The starting design was a 123-residue nanobody (VHH) against D-alanine--poly(phosphoribitol) ligase subunit 2 from Gammaproteobacteria.

Target sequence: MNDIKSRLRDFVLGELVYCEDPDAFGDDDDLLEAGLDSLGIMRLIMFAEREFDVTLPDTDIEPDTVRTLERLSRWIEAHRR

Starting nanobody: EVQLLESGGGLVQPGGSLRLSCAASGFTFSYAFASWVRQAPGKGPEWVSGIRHGDTNLYYADSVKGRFTISRDNSKNTLYLQMNSLRAEDTAVYYCARLVLIPSEDKIIKIYRGQGTLVTVSS

The two are predicted to dock like this:
């Protein structure tokens, strides 16, 4: 299990979206449909930068990058310092 | 072209107050979310407070609720953060940030940030 993904999962399901059964929420499930909004996206990006020492550039982030825990964890792994 | 410029930082004693400003140009009120983010020395960034475009709700991190107040003056295109009851752990560079969802590009997410203003809380 990816430590990055596990830590993202805890923050997102605990703070950013409502999930009735967190154990049933999959790594490829759609976070935007689960209620991740502009506030949640801002918090998630700041959390990722702080926890994983990544820096998001002043450039566009593809929406698919934040759409699932799997995609975001892959992006973080690719951009860690 | 979007530009954000923070001001109002400085040295203040614990229990004191500061008011930060972020002047923006190139923005319209169609931007999705405007916020304050802080970065303490040697640490990663921490989201502090935000306001959604077209919404009267104000959003705060638990660590600052009751002490900080976000506001905006649309006539000056300026975002404010009133910081009261400051503590040593509030020491950080404070940035304003704006989140944009670009509908014509199928919700491409773009984040704009300023250079930051330093707040030091020390006795």
């Amino acid at each position: 299990m990816n430590d990055i993904k596990s830590r993202l999962r805890d923050f997102v399901l605990g703070e950013l979206v409502y999930c009735e059964d967190p154990d049933a929420f999959g790594d490829d499930d759609d976070l935007l449909e689960a209620g991740l909004d502009s506030l949640g996206i801002m918090r998630l990006i700041m959390f990722a930068e702080r926890e994983f020492d990544v820096t998001l550039p002043d450039t566009d982030i593809e929406p698919d990058t934040v759409r699932t825990l799997e995609r975001l964890s892959r992006w973080i792994e690719a951009h860690r310092r | 072209e979007v530009q954000l410029l923070e001001s109002g930082g400085g040295l203040v004693q614990p229990g004191g107050s500061l008011r930060l400003s972020c002047a923006a140009s190139g923005f319209t009120f169609s931007y999705a979310f405007a916020s304050w983010v802080r970065q303490a020395p040697g640490k990663g960034p921490e989201w502090v407070s935000g306001i959604r475009h077209g919404d009267t709700n104000l959003y705060y991190a638990d660590s600052v609720k009751g002490r900080f107040t976000i506001s905006r003056d649309n006539s000056k295109n300026t975002l404010y953060l009133q910081m009261n009851s400051l503590r040593a752990e509030d020491t950080a560079v404070y940035y304003c940030a704006r989140l944009v969802l670009i509908p014509s590009e199928d919700k491409i997410i773009k984040i704009y940030r300023g250079q930051g203003t330093l707040v030091t809380v020390s006795s």

All structures and binding effects here were computed, not measured. Numbering is sequential along each chain, with no antibody scheme.

The nanobody covered a largely helical, hydrophobic face. Its framework residues V37, P45 and W47 gathered around target M46, while F33 in CDR1 and Y59 in CDR2 lay against target L39. In CDR3, L99 and I109 met target I41, I111 met target I45, and I109 made a backbone hydrogen bond with target I61. Binder R52, K110 and R113 formed salt bridges with target D37, D60 and E49, respectively. This design was the first baseline.

## Trial 1: S35->Y, D106->F

What these changes did, basically, was reduce predicted binding. Binder S35 had only grazed target M42, and D106 target P63. The variant could not be placed reliably, so its contacts are unknown, though a tyrosine may have been too bulky beside the methionine.

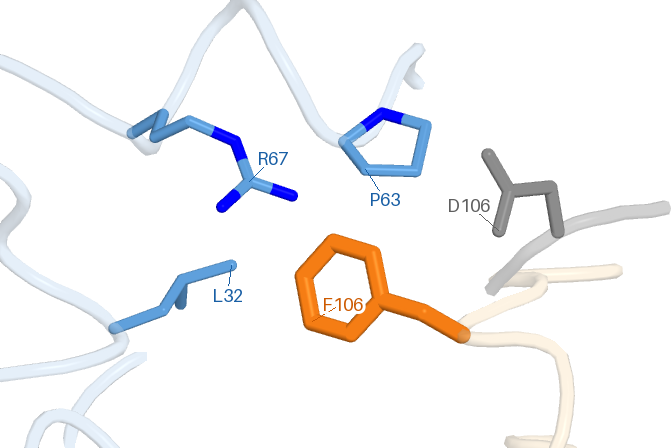
D106->F overlaid on the earlier pose, with the old side chain gray, the new one orange, and target L32, P63 and R67 blue. In every panel, a dashed line is a polar contact in that particular model; the discussion ignores those that don't recur across predictions.

## Trial 2: F33->W, D106->L, K110->N

This variant versus the baseline, in predicted binding: advantage to the baseline. No dependable pose emerged. Tryptophan may have crowded target S38 and L39, where F33 had rested, and asparagine lacks the charge for K110's salt bridge to target D60.

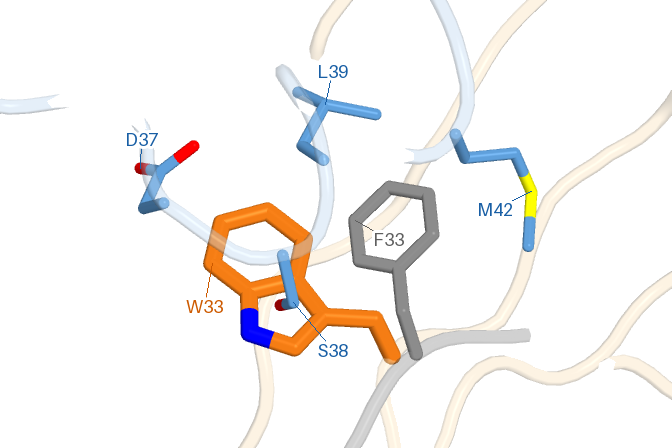
F33->W beside target D37, S38, L39 and M42.

## Trial 3: A32->S, R52->S

In this variant, the binder's modelled hold on the target was about the same. A32 had brushed target S38 and R52 had paired with target D37, whereas neither serine kept a steady contact. That salt bridge therefore seemed dispensable in this design.

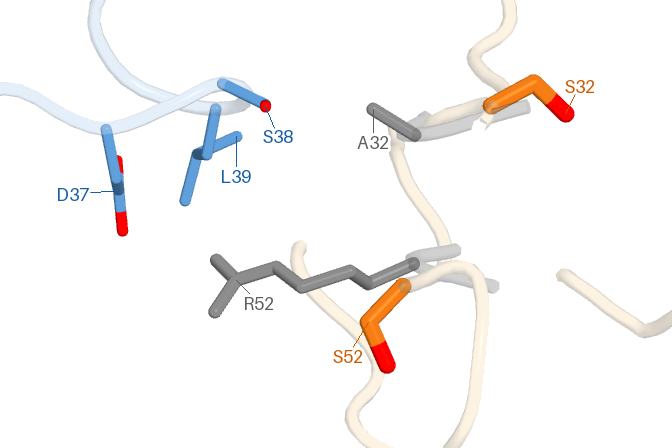
R52->S and A32->S near target D37, S38 and L39.

## Trial 4: A32->Y, A97->E

For this variant, binding was predicted to deteriorate. Binder A32 had been just within reach of target S38, and A97 of target M42. Without a trustworthy new pose the cause is uncertain, but burying a glutamate beside a methionine would probably be costly.

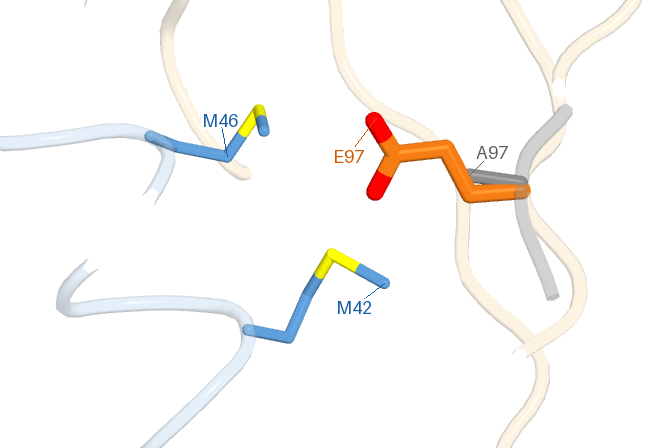
A97->E overlaid on the earlier pose, near target M42 and M46.

## Trial 5: Y59->L, A97->G

Modelling suggested that, with these changes, the binder lost affinity, and it gave no reliable pose. Leucine may have covered target L39 less well than the Y59 ring, while glycine removed the methyl near target M42 and may have loosened the base of CDR3.

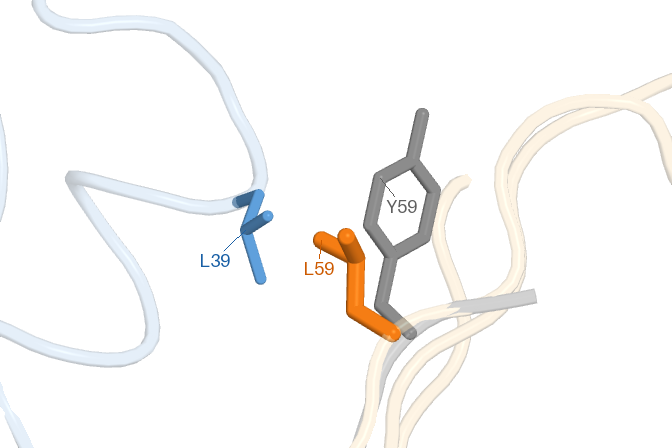
Y59->L overlaid on the earlier pose, beside target L39.

## Trial 6: F33->T, R52->K

With these changes, predicted affinity rose sharply, and the variant became the baseline. T33 kept the phenylalanine's contacts with target S38 and L39 and added a hydrogen bond to S38. K52 preserved the salt bridge to target D37 and also reached L39. Elsewhere, binder I111 gained contact with target M42.

Slimmer side chains may have let the helix settle closer, although neither change was tested alone.

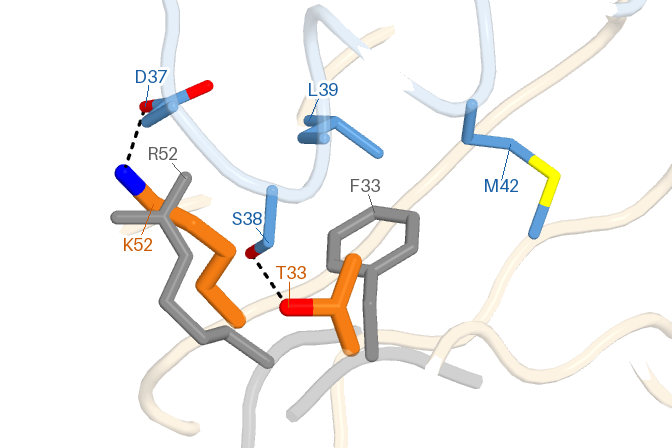
F33->T and R52->K with target D37, S38, L39 and M42.

## Trial 7: I108->M, I109->L

Basically, this pair left predicted binding about where it was. M108 still met target D60 and extended to E62. L109 lost target I41 but kept the hydrogen bond to target I61, which involves only backbone atoms. Binder L99 also came off target M42, so gains and losses may have cancelled.

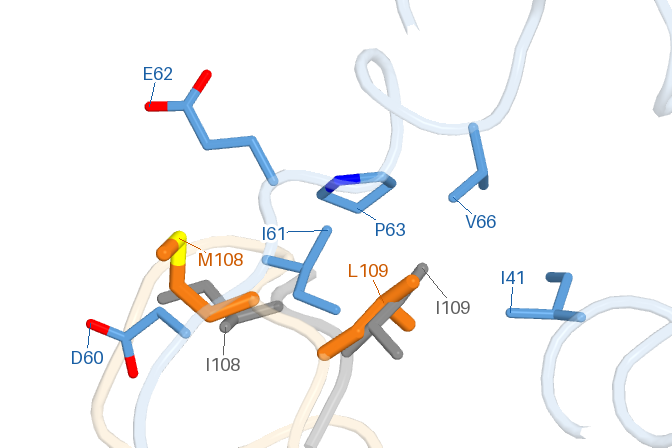
I109->L and I108->M among target I41, D60, I61, E62 and P63.

## Trial 8: A97->G, K110->P

The computed comparison went to the baseline by a wide margin. Binder A97 had been resting on target M42, and K110 pairing with target D60. The changes removed both the methyl and the charge and altered backbone flexibility, but with no credible pose, their effects could not be separated.

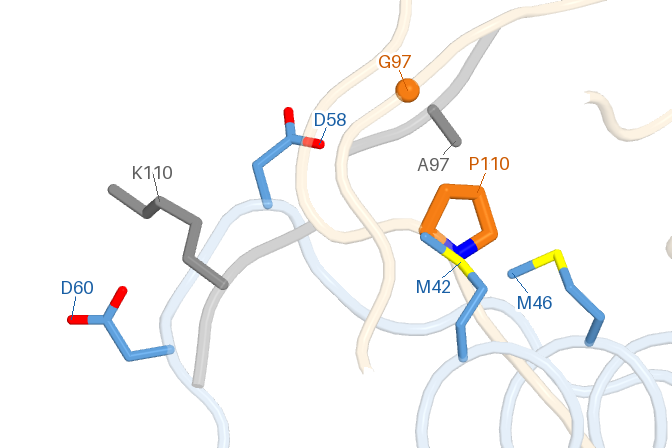
K110->P and A97->G overlaid on the earlier pose, with target M42, M46, D58 and D60.

## Trial 9: I109->T, K110->P

Here the binder's predicted hold was essentially unchanged. T109 gave up the isoleucine's contacts and only skimmed target D60, while P110 traded the salt bridge for packing along target D58, T59 and D60. The backbone hydrogen bond to target I61 passed to binder I108, suggesting that the loop compensated by shifting.

Proline was thus tolerable at 110 in this setting, which casts some suspicion on A97->G in trial 8.

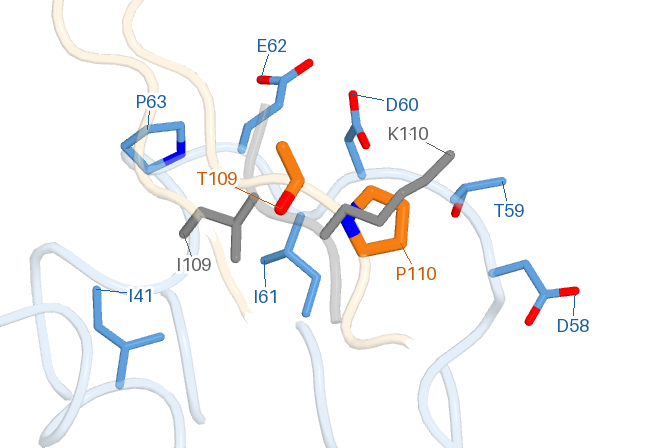
I109->T and K110->P near target I41 and the stretch from D58 to P63.

## Trial 10: K107->T, I108->S

Predicted binding improved, and both changes were carried forward. T107, like the lysine, only brushed target P63, now along with E62. S108 sat against target D60 as the isoleucine had, and binder T33 lost its hydrogen bond to target S38. A small polar residue may suit the acidic loop, but the contacts do not clearly explain the gain.

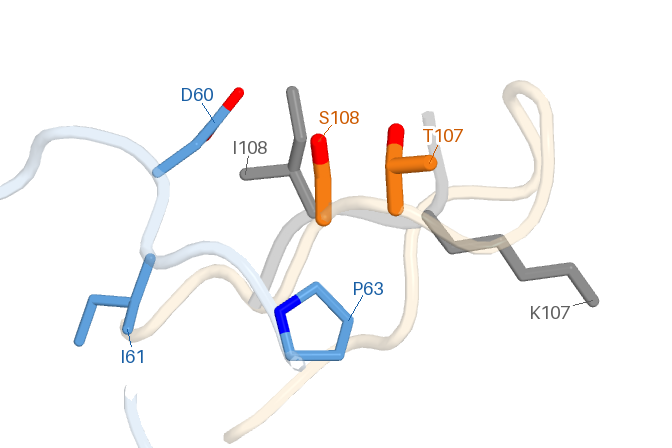
I108->S and K107->T beside target D60, I61 and P63.

## Trial 11: R98->V, L99->D, I111->F

Modelling suggested that the binder roughly retained its affinity. F111 kept target M42 and I45 and added M46 and I61. D99 exchanged target I41 for S38, and position 98 stayed marginal. Binder I109 also left target I41, so reduced cover there may have offset the ring's wider reach.

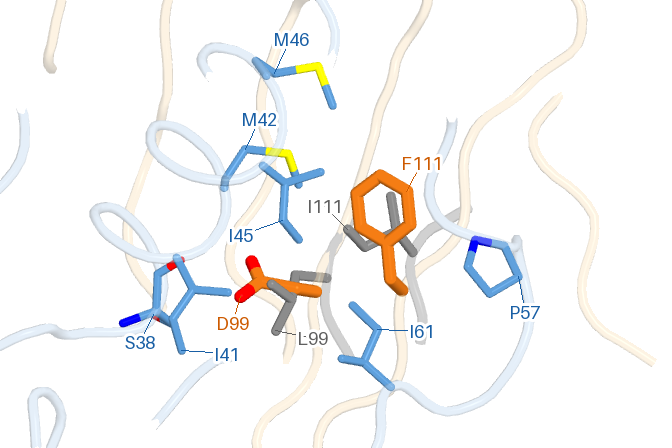
I111->F and L99->D with target S38, I41, M42, I45, M46 and I61.

## Trial 12: T33->V, P103->L, I111->F

With these changes, computed affinity held about steady. V33 met target S38 and L39 just as threonine had, suggesting that the hydroxyl was not essential. L103 grazed target L32, where proline had made no lasting contact. F111 again spread to target M46 and I61, and again the variant was no better overall.

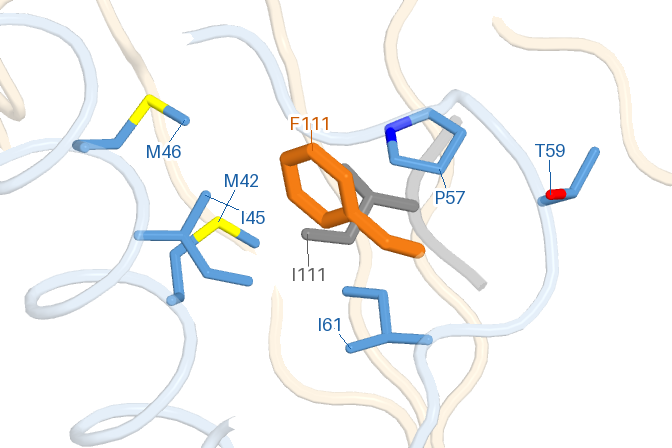
I111->F among target M42, I45, M46 and I61.

## Trial 13: R98->P, I102->L

What this pair did, in effect, was leave predicted binding as it was. R98's faint contact with target M42 and I102's with target D60 disappeared, while binder T33 regained its hydrogen bond to target S38. Neither replaced side chain seemed to contribute much.

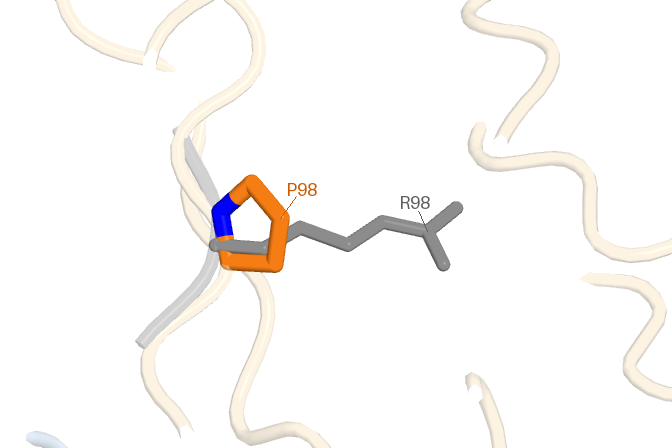
R98->P, with no target residue close enough to be drawn.

## Trial 14: Y59->F, K110->N

Variant versus baseline: the predicted advantage lay with the baseline. F59 still leaned on target L39, but N110 offered target D60 a hydrogen bond in place of a salt bridge. Losing the charge may have hurt, though trial 9 tolerated that with proline and a rearranged loop. The missing tyrosine hydroxyl could also have mattered.

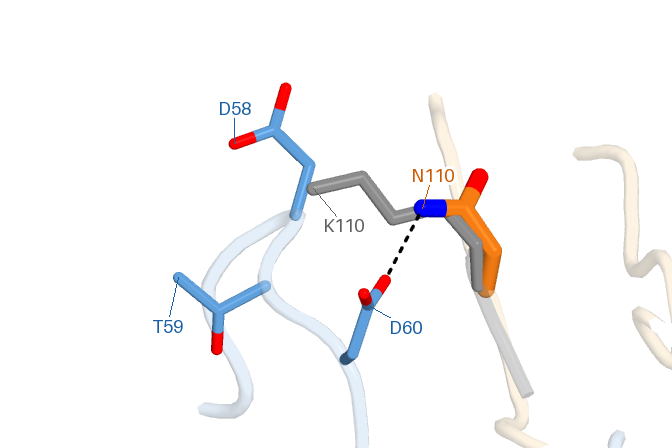
K110->N beside target D58, T59 and D60.

## Trial 15: T33->I, S35->G

The binder's modelled hold was much weaker, and no convincing pose was found. T33 had sat on target S38 and L39, with S35 lightly touching target L39 and M42. Since valine had been tolerated at 33, either isoleucine's extra carbon fitted poorly or, plausibly, glycine destabilized the strand at 35.

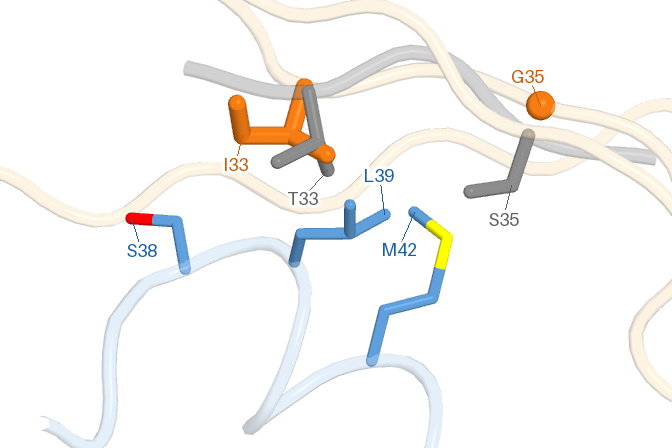
T33->I and S35->G near target S38, L39 and M42.

## Trial 16: R98->K, T107->A, I111->P

For this variant, binding was predicted to deteriorate severely. Binder positions 98 and 107 remained peripheral, but P111 lost the isoleucine's grip on target M42 and I45. Uncovering that hydrophobic patch is the likeliest cause, consistent with the tolerance for phenylalanine, which kept it covered.

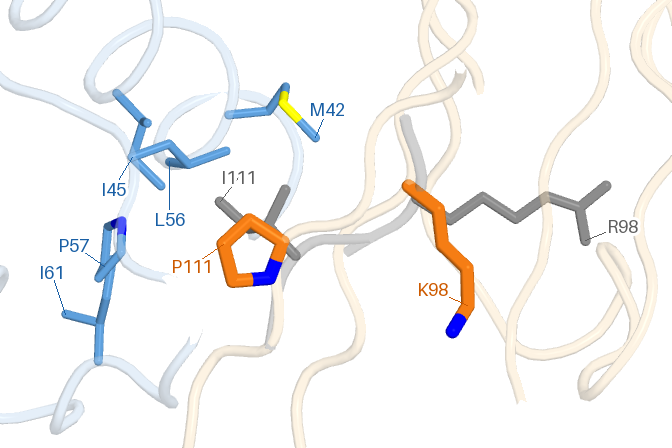
I111->P and R98->K with target M42, I45 and I61.

## Trial 17: F29->Y, A32->Q, N57->K

Modelling suggested that the binder gained affinity, making this the new baseline. Binder positions 29 and 57 had no steady contact before or after, and Q32 only grazed target S38, as alanine had. Nearby, binder T33 gained target M42, L99 shifted from target M42 to S38, and I109 lost target I41. The benefit may have been indirect, as the contacts give no clear reason.

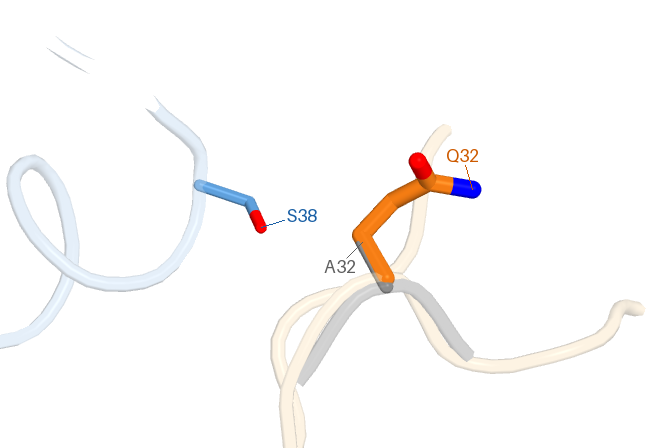
A32->Q beside target S38.

## Trial 18: S35->T, G50->T

With these changes, predicted affinity fell steeply. T35 pressed on target M42 and T50 on target L39, where the smaller originals had hardly touched. Meanwhile, binder T33 lost both of those target residues and A97 lost M42. The added bulk probably propped the helix away from its existing partners.

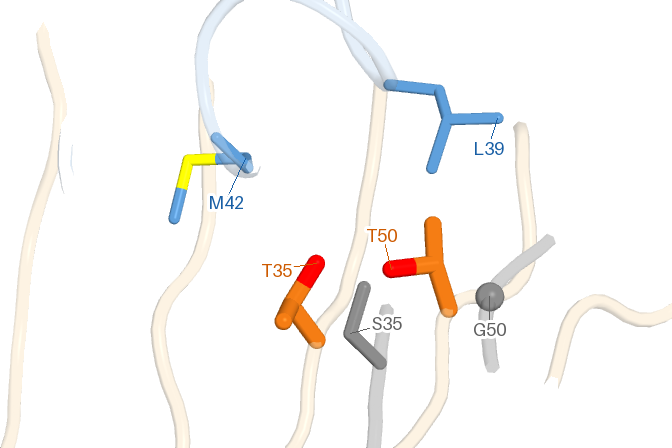
S35->T and G50->T with target L39 and M42.

## Trial 19: S35->E, K52->F

What these changes did, basically, was cut predicted binding sharply. E35 pushed a carboxylate against hydrophobic target L39 and M42, and F52 touched target D37 and L39 without a salt bridge. Binder T33 and A97 both lost target M42. Because trial 3 had tolerated losing that bridge, glutamate is the stronger suspect, although the ring may also have contributed.

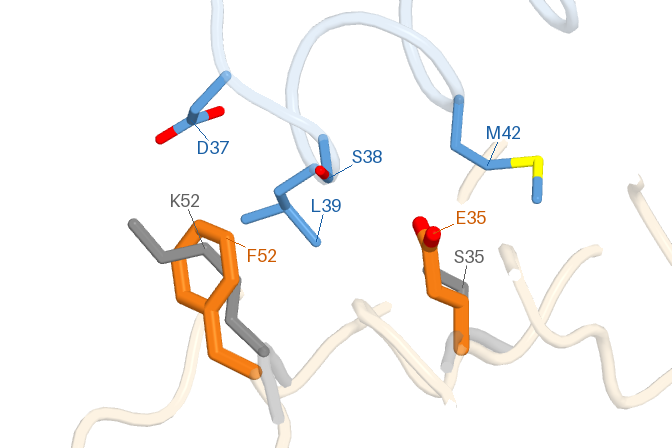
K52->F and S35->E with target D37, S38, L39 and M42.

## The resulting design

The best design came from trial 17. It carried F29->Y, A32->Q, F33->T, R52->K, N57->K, K107->T and I108->S, and was predicted to bind far better than the start, with moderate confidence in the modelled interface.

Final sequence: EVQLLESGGGLVQPGGSLRLSCAASGFTYSYQTASWVRQAPGKGPEWVSGIKHGDTKLYYADSVKGRFTISRDNSKNTLYLQMNSLRAEDTAVYYCARLVLIPSEDTSIKIYRGQGTLVTVSS

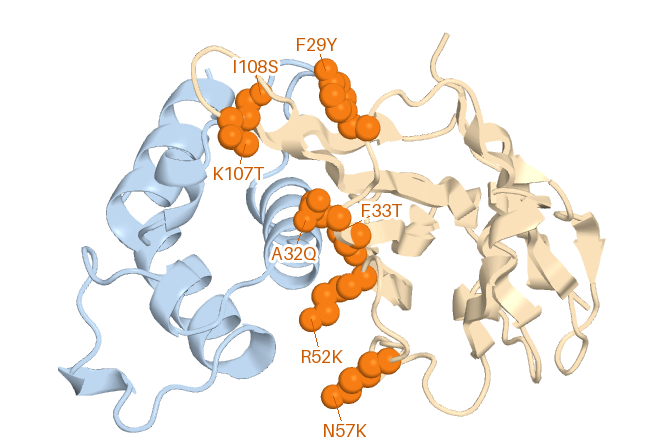
The final complex, with the target pale blue, the binder pale orange, and side chains that differ from the start as orange spheres.

The predictions favor hydrophobic cover over target L39, I41, M42, I45 and M46. Binder V37, P45 and W47, which were never varied, supplied it along with Y59, A97, L99 and I111. Position 111 appears to need a substantial nonpolar side chain such as isoleucine or phenylalanine. Close to target S38, L39 and M42, compact binder residues are favored: threonine or valine at 33, serine at 35, glycine at 50 and alanine at 97.

Around that patch, the favored design meets acidic residues with polar or positive partners: binder K52 for target D37, R113 for target E49, and S108 for target D60, with K110 ending up bonded to the backbone of target D58. CDR3 tolerated several side chain changes while keeping a backbone hydrogen bond to target I61.

The predictions argue against replacing binder S35 or A97, adding bulk at 50, or placing tryptophan at 33, asparagine at 110 or proline at 111. Each of those changes came with others, so these preferences remain inferences.